Side-chain replacements in a nanobody against a RES domain-containing protein

The target is a RES domain-containing protein from a Bacteroidota bacterium: MYVTVKIYRLAKTTYINDLSGEGSSMYSGRWNRQGDALLYFSEHLSLCVLELLTRINYEFLATDYSFIEAEVPSSLILALKNPESISEKWRSYPPISDTKDYGSYWIENNKTLCLAVPSAVLPDENNILVNPNHPRFSELKIIKKSVLDIDSRVL

The starting nanobody, numbered sequentially along its chain, is: EVQLQASGGGLVQAGGSLRLSCAASGRTLSRSILAWFRQAPGKEREFVTAINWDDGSTSYTDSVKGRFTISRDNAKNTVYLEMNSLKPEDTAVYYCATRFSGLKDPLSDEETYMYWGQGTQVTVSS

Modelled complex:
Amino acid sequence: MYVTVKIYRLAKTTYINDLSGEGSSMYSGRWNRQGDALLYFSEHLSLCVLELLTRINYEFLATDYSFIEAEVPSSLILALKNPESISEKWRSYPPISDTKDYGSYWIENNKTLCLAVPSAVLPDENNILVNPNHPRFSELKIIKKSVLDIDSRVL
Amino acid sequence: EVQLQASGGGLVQAGGSLRLSCAASGRTLSRSILAWFRQAPGKEREFVTAINWDDGSTSYTDSVKGRFTISRDNAKNTVYLEMNSLKPEDTAVYYCATRFSGLKDPLSDEETYMYWGQGTQVTVSS
């Protein structure tokens, strides 16, 4: 049976159409090293918003954000169920090299299109990392793009 | 992408020896554990042995200690499993697999392995 999973990406509107992963390749993040092209998605749009709020002050939140809703085959998702296997400090800020090494290893091995990792912000939910250089990247199907419309009372 | 090719299986009499090879193509095996698993007919697949590609450290399941030796050849990007004093209970399809070496999960946890080779049949006759 062929099963798909919905995943979400939030970015400034001017950058939302750039699926090359070049932005992430210029800097390391929790799950990538400099030079690793990677796209960060989340299981839920609300998780995307929560992740964004760790980087910006809500008082300066612009309405200039857009999101992508996409579908990927579940068979192309590798899950890291227990990030403590890598380090008990996997949630630390700034991110540690151990999680960056794992992400880089996954990218280099290029077996799956996606890697599901628990969010350091909300570990009961996953971020979904997507390798834009995977030969099956075209199986990421964009379902919807829209400007983010969120009630200002939550900010 | 890593591709793993296991070979060297065959039919051997009890007490005999075989050498299996697992050749990796594509990327280097740096930061990898390479392990052998085996599956006998009607049984669950089980861990046999592993080698850390970077530092050469090894691990063996108890039933093969002293009889099996795992080794690597960096130049050929290949891991070998030398099997001596073979017993009928060693009859199985042998698989090689790789995972990230930075994981603390038990080496027997199949879900932690990212790539799996096809299998090579080992049959030990009495």
């Amino acid at each position: 049976m062929y099963v798909t999973v919905k995943i979400y990406r939030l970015a400034k509107t001017t950058y939302i159409n750039d699926l090359s992963g070049e932005g992430s390749s210029m800097y390391s993040g929790r799950w990538n090293r400099q030079g690793d092209a990677l796209l960060y998605f989340s299981e839920h749009l609300s998780l995307c918003v929560l992740e964004l709020l760790t980087r910006i002050n809500y008082e300066f939140l612009a309405t200039d954000y857009s999101f992508i809703e996409a579908e990927v085959p579940s068979s192309l998702i590798l899950a890291l169920k227990n990030p403590e296997s890598i380090s008990e400090k996997w949630r630390s800020y700034p991110p540690i090299s151990d999680t960056k090494d794992y992400g880089s290893y996954w990218i280099e091995n290029n077996k799956t299109l996606c890697l599901a990792v628990p969010s350091a912000v909300l570990p009961d939910e996953n971020n979904i990392l997507v390798n834009p250089n995977h030969p099956r990247f075209s199986e990421l199907k964009i379902i919807k793009k829209s400007v983010l419309d969120i009630d200002s009372r939550v900010l | 992408e890593v591709q793993l090719q296991a070979s060297g299986g065959g039919l051997v009499q009890a007490g005999g020896s075989l050498r299996l090879s697992c050749a990796a193509s594509g990327r280097t095996l740096s930061r990898s554990i390479l392990a052998w698993f085996r599956q006998a007919p009607g049984k669950e697949r089980e861990f046999v042995t592993a080698i850390n590609w970077d530092d050469g450290s090894t691990s063996y399941t108890d039933s093969v200690k002293g009889r099996f030796t795992i080794s690597r050849d960096n130049a050929k990007n290949t891991v070998y499993l030398e099997m001596n004093s073979l017993k009928p209970e060693d009859t199985a399809v042998y698989y090689c697999a790789t995972r990230f070496s930075g994981l603390k999960d038990p080496l027997s946890d199949e879900e932690t392995y990212m790539y799996w080779g096809q299998g090579t049949q080992v049959t030990v006759s009495s």

All structures and binding outcomes here come from prediction, and none is measured.

The first mutant puts Arg99Tyr into CDR3 of the starting nanobody, our template. The arginine only grazes target Tyr105. Against the target, Arg99Tyr makes for a far worse predicted binder. No reliable pose emerges, and so slight an original contact does not explain the loss.

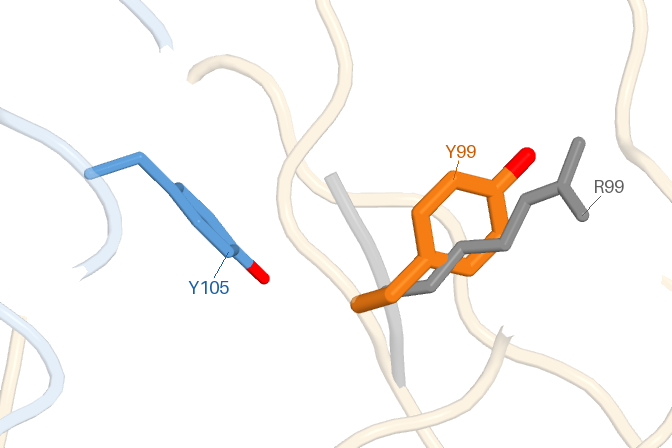
Arg99Tyr is overlaid on the earlier pose near target Tyr105, with the old side chain gray, the new one orange and target residues blue. Throughout, dashed lines are the polar contacts of just the one model drawn; the discussion ignores those that don't recur across predictions.

Next, Arg99Lys is paired with Gly102Ala. The arginine brushes target Tyr105, and the glycine brushes target Ser85 and Ile86. The pair is predicted to be strongly affinity-reducing. The complex cannot be modelled with confidence even though the positive charge is kept, and either replacement could be responsible.

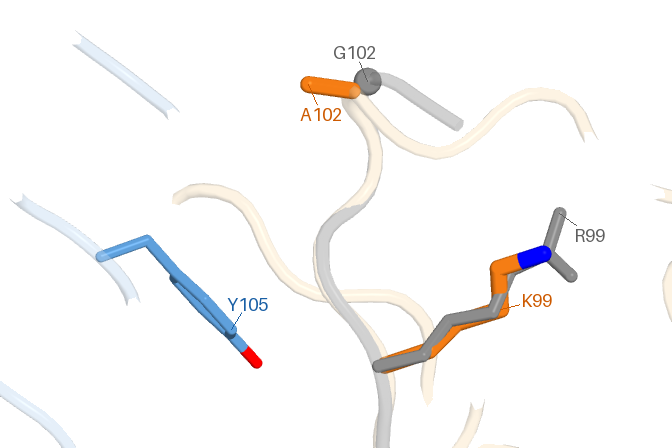
Arg99Lys and Gly102Ala are overlaid on the earlier pose near target Tyr105.

In CDR1, Ser32Met replaces a small polar residue that lightly touches target Tyr105. The computed effect on binding is severely detrimental. No dependable pose results, perhaps because a long nonpolar side chain suits this spot poorly.

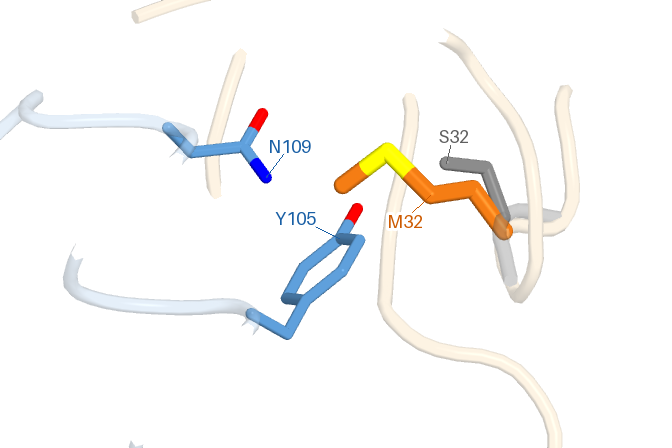
Ser32Met is overlaid on the earlier pose beside target Tyr105 and Asn109.

Leu103Phe changes a CDR3 leucine that rests against target Tyr102. Predicted binding improves, and this mutant becomes the template. The phenylalanine keeps that contact and also packs against target Leu80, Ser85 and Ile86, while binder Arg31 gains a salt bridge to target Asp101. The broader ring probably covers this largely hydrophobic patch more fully.

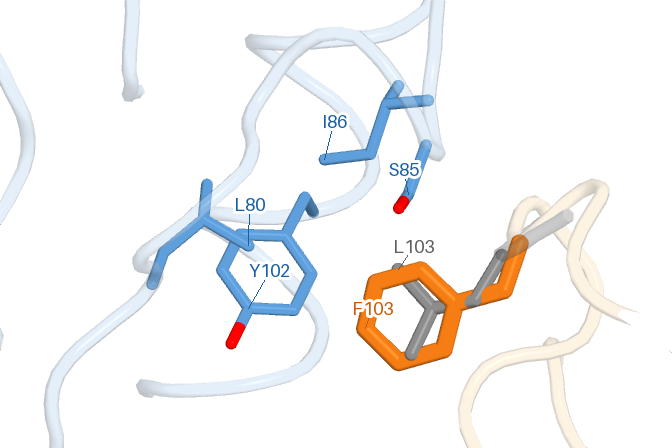
Leu103Phe is shown with target Leu80, Ser85, Ile86 and Tyr102.

Ser32Asp returns to the serine at the edge of target Tyr105. The replacement is expected to leave the nanobody binding more tightly, and it is carried forward. Aspartate both lies against that tyrosine and hydrogen-bonds to it. A short hydrogen-bond acceptor seems to supply what methionine could not.

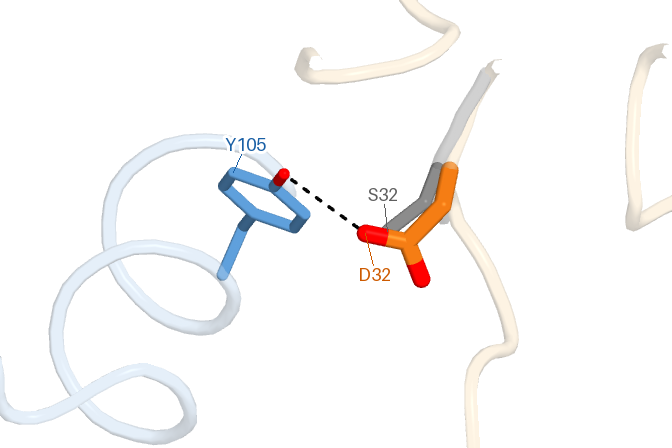
Ser32Asp is shown with target Tyr105.

Pro106Ser and Tyr115Asn arrive together in CDR3. The proline has no lasting target contact, while the tyrosine hydrogen-bonds to target Asn109 and leans on both it and Lys111. According to the prediction, this mutant binds better than the template, so both replacements stay. Binder Asn115 keeps a hydrogen bond to target Asn109 without the packing, binder Ser106 makes no steady contact, and binder Arg27 shifts from target Asn109 to Tyr105. Less bulk may let neighbours settle, but neither replacement can be credited alone.

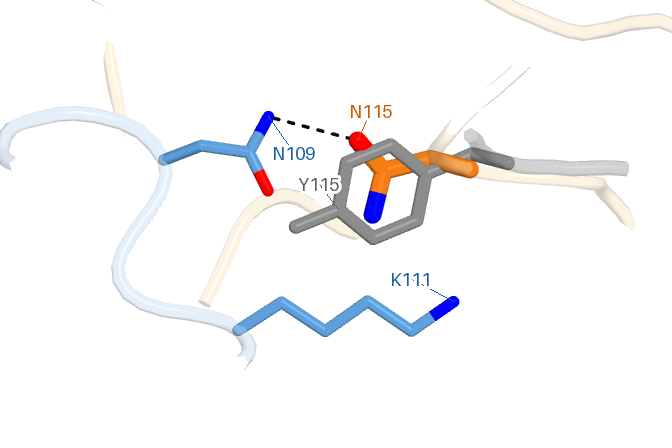
Tyr115Asn is shown with target Asn109 and Lys111.

Asp105Ser alters a CDR3 aspartate that hydrogen-bonds to target Ser85. It makes for a far worse binder in the model. The serine scarcely reaches that partner, and the bond is gone. The carboxylate's reach or accepting strength probably helps hold this part of the loop on the target.

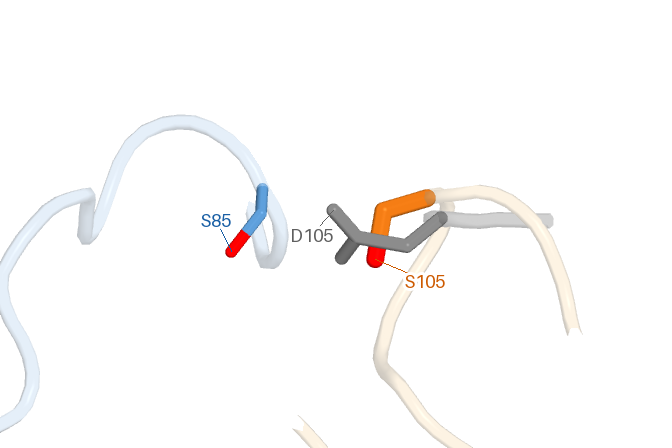
Asp105Ser is shown with target Ser85.

Phe103Pro replaces the ring lying across target Leu80, Ser85, Ile86 and Tyr102. The prediction classes it as strongly affinity-reducing. Of those partners, proline retains only Ser85. Lost hydrophobic contact is a likely cause, and proline's restricted backbone may also reshape CDR3.

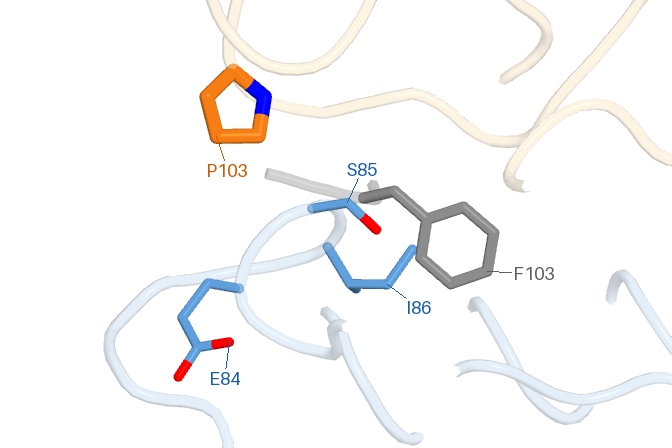
Phe103Pro is shown with target Glu84, Ser85 and Ile86, with the old binder overlaid on the new pose.

Phe100Val changes another CDR3 ring, which sits against target Ile86, Asp101, Tyr102 and Tyr105 while its backbone hydrogen-bonds to the last of these. The modelled effect on binding is severely detrimental. Valine touches only the two tyrosines and loses the backbone bond. It appears too short to span this surface.

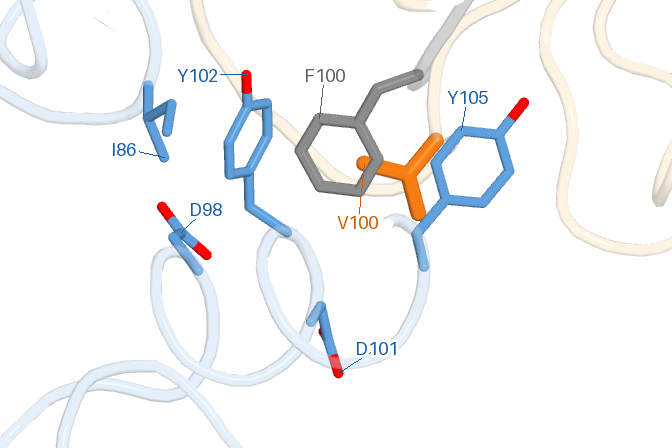
Phe100Val is shown with target Ile86, Asp98, Asp101, Tyr102 and Tyr105.

Arg31His replaces a CDR1 arginine that forms a salt bridge with target Asp101 and lies near the like charge of target Arg33. Predicted binding is about unchanged, and the template keeps arginine. Histidine still rests against target Asp101. Losing the salt bridge and relieving the repulsion may roughly cancel.

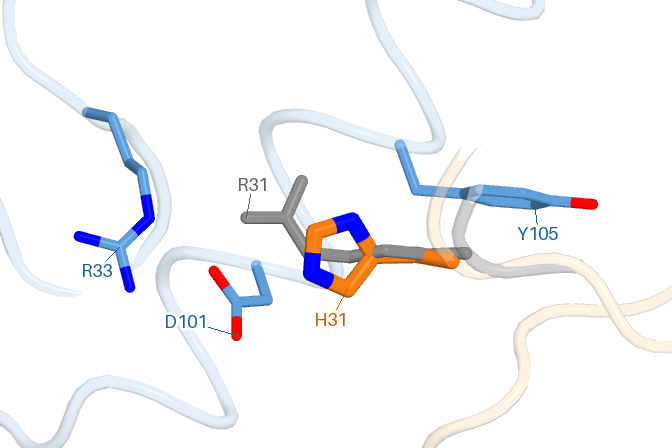
Arg31His is shown with target Arg33, Asp101 and Tyr105.

Met114Thr shortens a CDR3 residue whose side chain contacts target Tyr105 and Asn109 and whose backbone hydrogen-bonds to target Lys111. The nanobody is expected to bind more tightly, and the replacement joins the template. Threonine keeps only the backbone bond, but binder Glu1, Val2 and Arg27 all gain hydrogen bonds to target Asn109. Removing the methionine plausibly gives these partners room to approach.

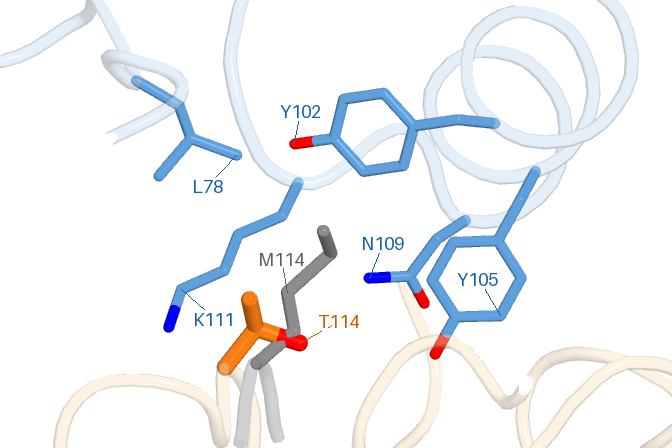
Met114Thr is shown with target Leu78, Tyr102, Tyr105, Asn109 and Lys111.

Thr98Leu, at the base of CDR3, replaces a threonine that just skims target Tyr105. According to the prediction, the mutant binds worse than the template. Leucine makes only glancing contact with target Tyr105 and Asn109, and the backbone bonds from binder Glu1 and Val2 to that asparagine disappear. The added bulk may displace the nanobody's N-terminus.

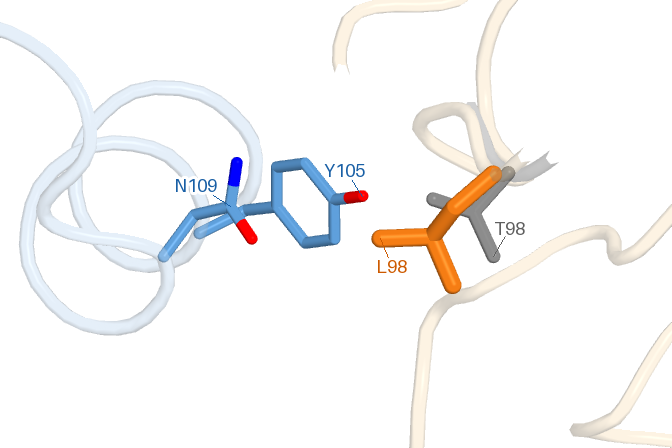
Thr98Leu is shown with target Tyr105 and Asn109.

Phe103Ala removes the ring that now contacts target Leu80, Ile86 and Tyr102. This makes for a worse predicted binder. Alanine merely brushes target Ser85 and Ile86, and binder Arg31 loses its salt bridge. Since leucine, proline and alanine all trail phenylalanine, this patch seems to reward a large, flat hydrophobic group.

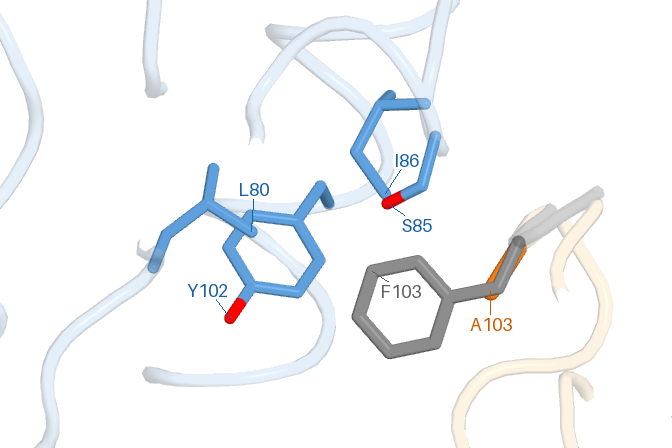
Phe103Ala is shown with target Leu80, Ser85, Ile86 and Tyr102.

Asp32Phe exchanges the aspartate that touches and hydrogen-bonds to target Tyr105. It is computed to be affinity-reducing. The ring spreads over target Tyr105, Glu108 and Asn109, but cannot form the hydrogen bond. Binder Arg27 also loses its bond to that tyrosine, and the nanobody's N-terminus its bonds to the asparagine. Wider packing apparently fails to repay these polar losses.

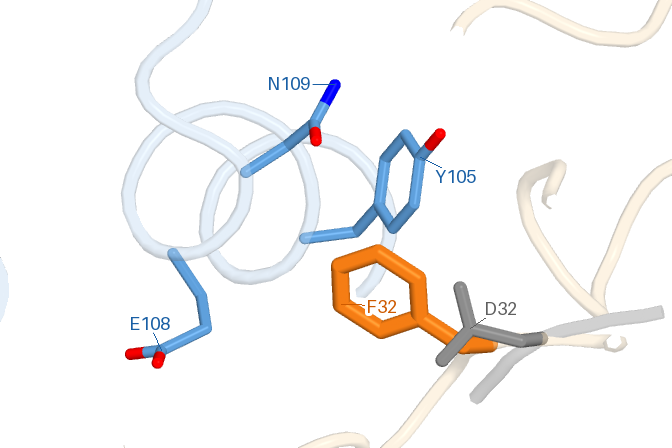
Asp32Phe is shown with target Tyr105, Glu108 and Asn109.

Arg99Leu revisits the arginine in faint contact with target Tyr105. Its predicted effect on binding is severely detrimental. Leucine touches the tyrosine just as faintly, yet the nanobody's pose shifts. Every mutant lacking this arginine fares badly, which suggests that it supports the shape of CDR3, although the target contacts cannot show this.

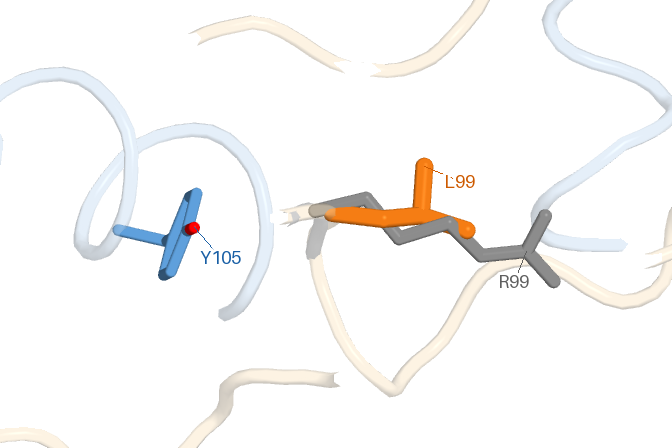
Arg99Leu is shown with target Tyr105.

Phe100His swaps the ring set against target Ile86, Asp101, Tyr102 and Tyr105. Computed binding is greatly weakened relative to the template. There is no trustworthy pose to inspect. Histidine is aromatic but smaller and more polar, so, taken with valine, it suggests that both size and hydrophobicity matter here.

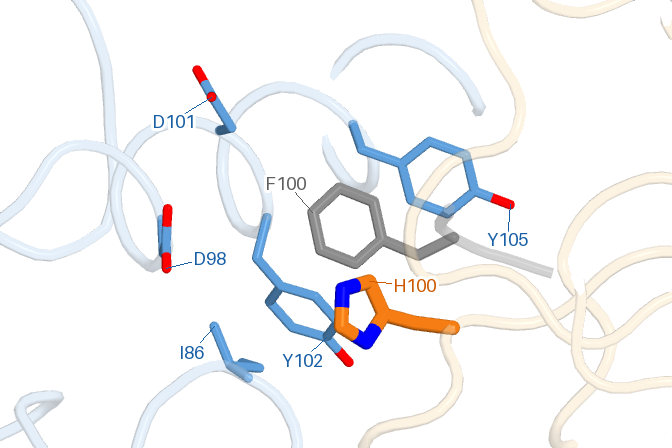
Phe100His is shown with target Ile86, Asp98, Asp101, Tyr102 and Tyr105.

Glu111Asp is combined with Asn115Tyr in CDR3. The glutamate has no persistent target contact in the template, and the asparagine hydrogen-bonds to target Asn109. The pair is expected to leave the nanobody binding far less tightly. The aspartate makes no steady contact, while the restored tyrosine lies against target Asn109 and Lys111 and bonds to the former's backbone. Binder Glu1, Val2 and Arg27 lose hydrogen bonds. Crowding by tyrosine would fit the earlier double mutant involving this position, but neither pair isolates it.

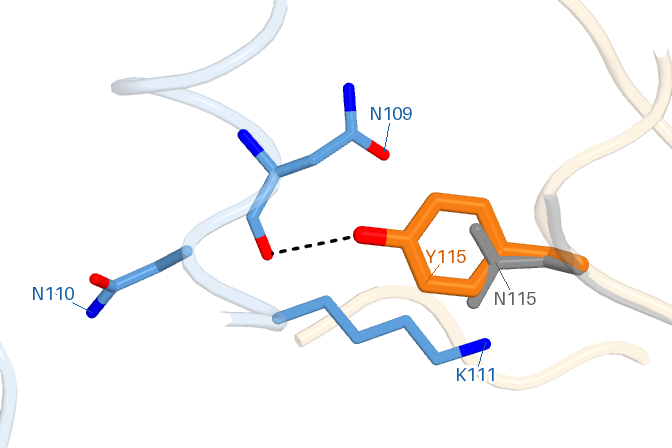
Asn115Tyr is shown with target Asn109, Asn110 and Lys111.

Arg31Tyr replaces the arginine that pairs with target Asp101 near target Arg33. According to the prediction, this mutant binds worse than the template. Like histidine, tyrosine contacts the aspartate without a salt bridge, so the contacts do not explain why the two differ. The larger ring may be harder to accommodate.

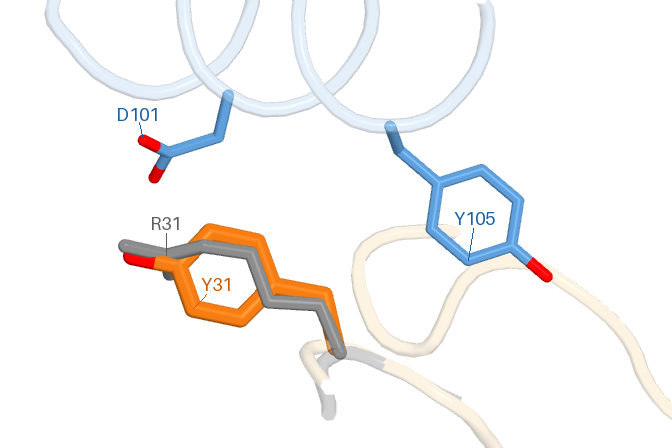
Arg31Tyr is shown with target Asp101 and Tyr105.

The best design carries Ser32Asp, Leu103Phe, Pro106Ser, Met114Thr and Tyr115Asn. It is predicted to bind far better than the starting nanobody, and its interface is modelled with confidence.

Its sequence is: EVQLQASGGGLVQAGGSLRLSCAASGRTLSRDILAWFRQAPGKEREFVTAINWDDGSTSYTDSVKGRFTISRDNAKNTVYLEMNSLKPEDTAVYYCATRFSGFKDSLSDEETYTNWGQGTQVTVSS

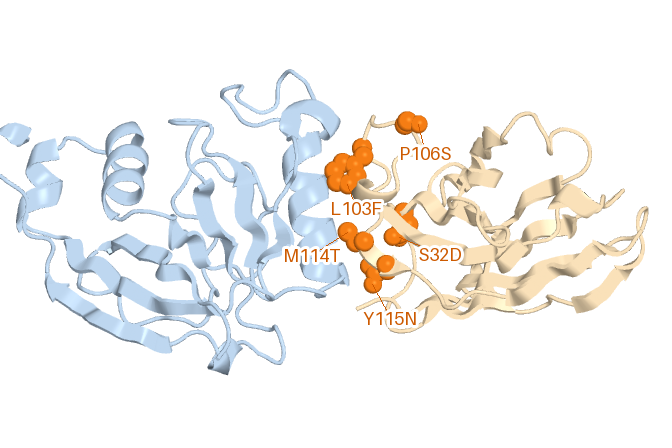
The whole final complex shows the target in pale blue and the binder in pale orange, with side chains that differ from the start as orange spheres.

For this target, the predictions favor an interface built on phenylalanines at binder positions 100 and 103, which together cover target Leu80, Ile86, Asp101, Tyr102 and Tyr105. Around them they favor short hydrogen-bond acceptors: binder Asp32 for target Tyr105, and binder Asp105 for target Ser85. Near target Asn109 they prefer compact polar residues, threonine at binder position 114 and, less certainly, asparagine at 115, which seem to leave room for the nanobody's N-terminus and Arg27. Binder position 31 accepts arginine or histidine, and binder Arg99 is best kept despite its slight contact.

The predictions disfavor smaller or more polar residues in place of either phenylalanine, serine at binder position 105, large nonpolar residues at 32 and 98, and tyrosine at 31. Extra bulk appears to help over the hydrophobic patch, but not where it disturbs the surrounding hydrogen bonds.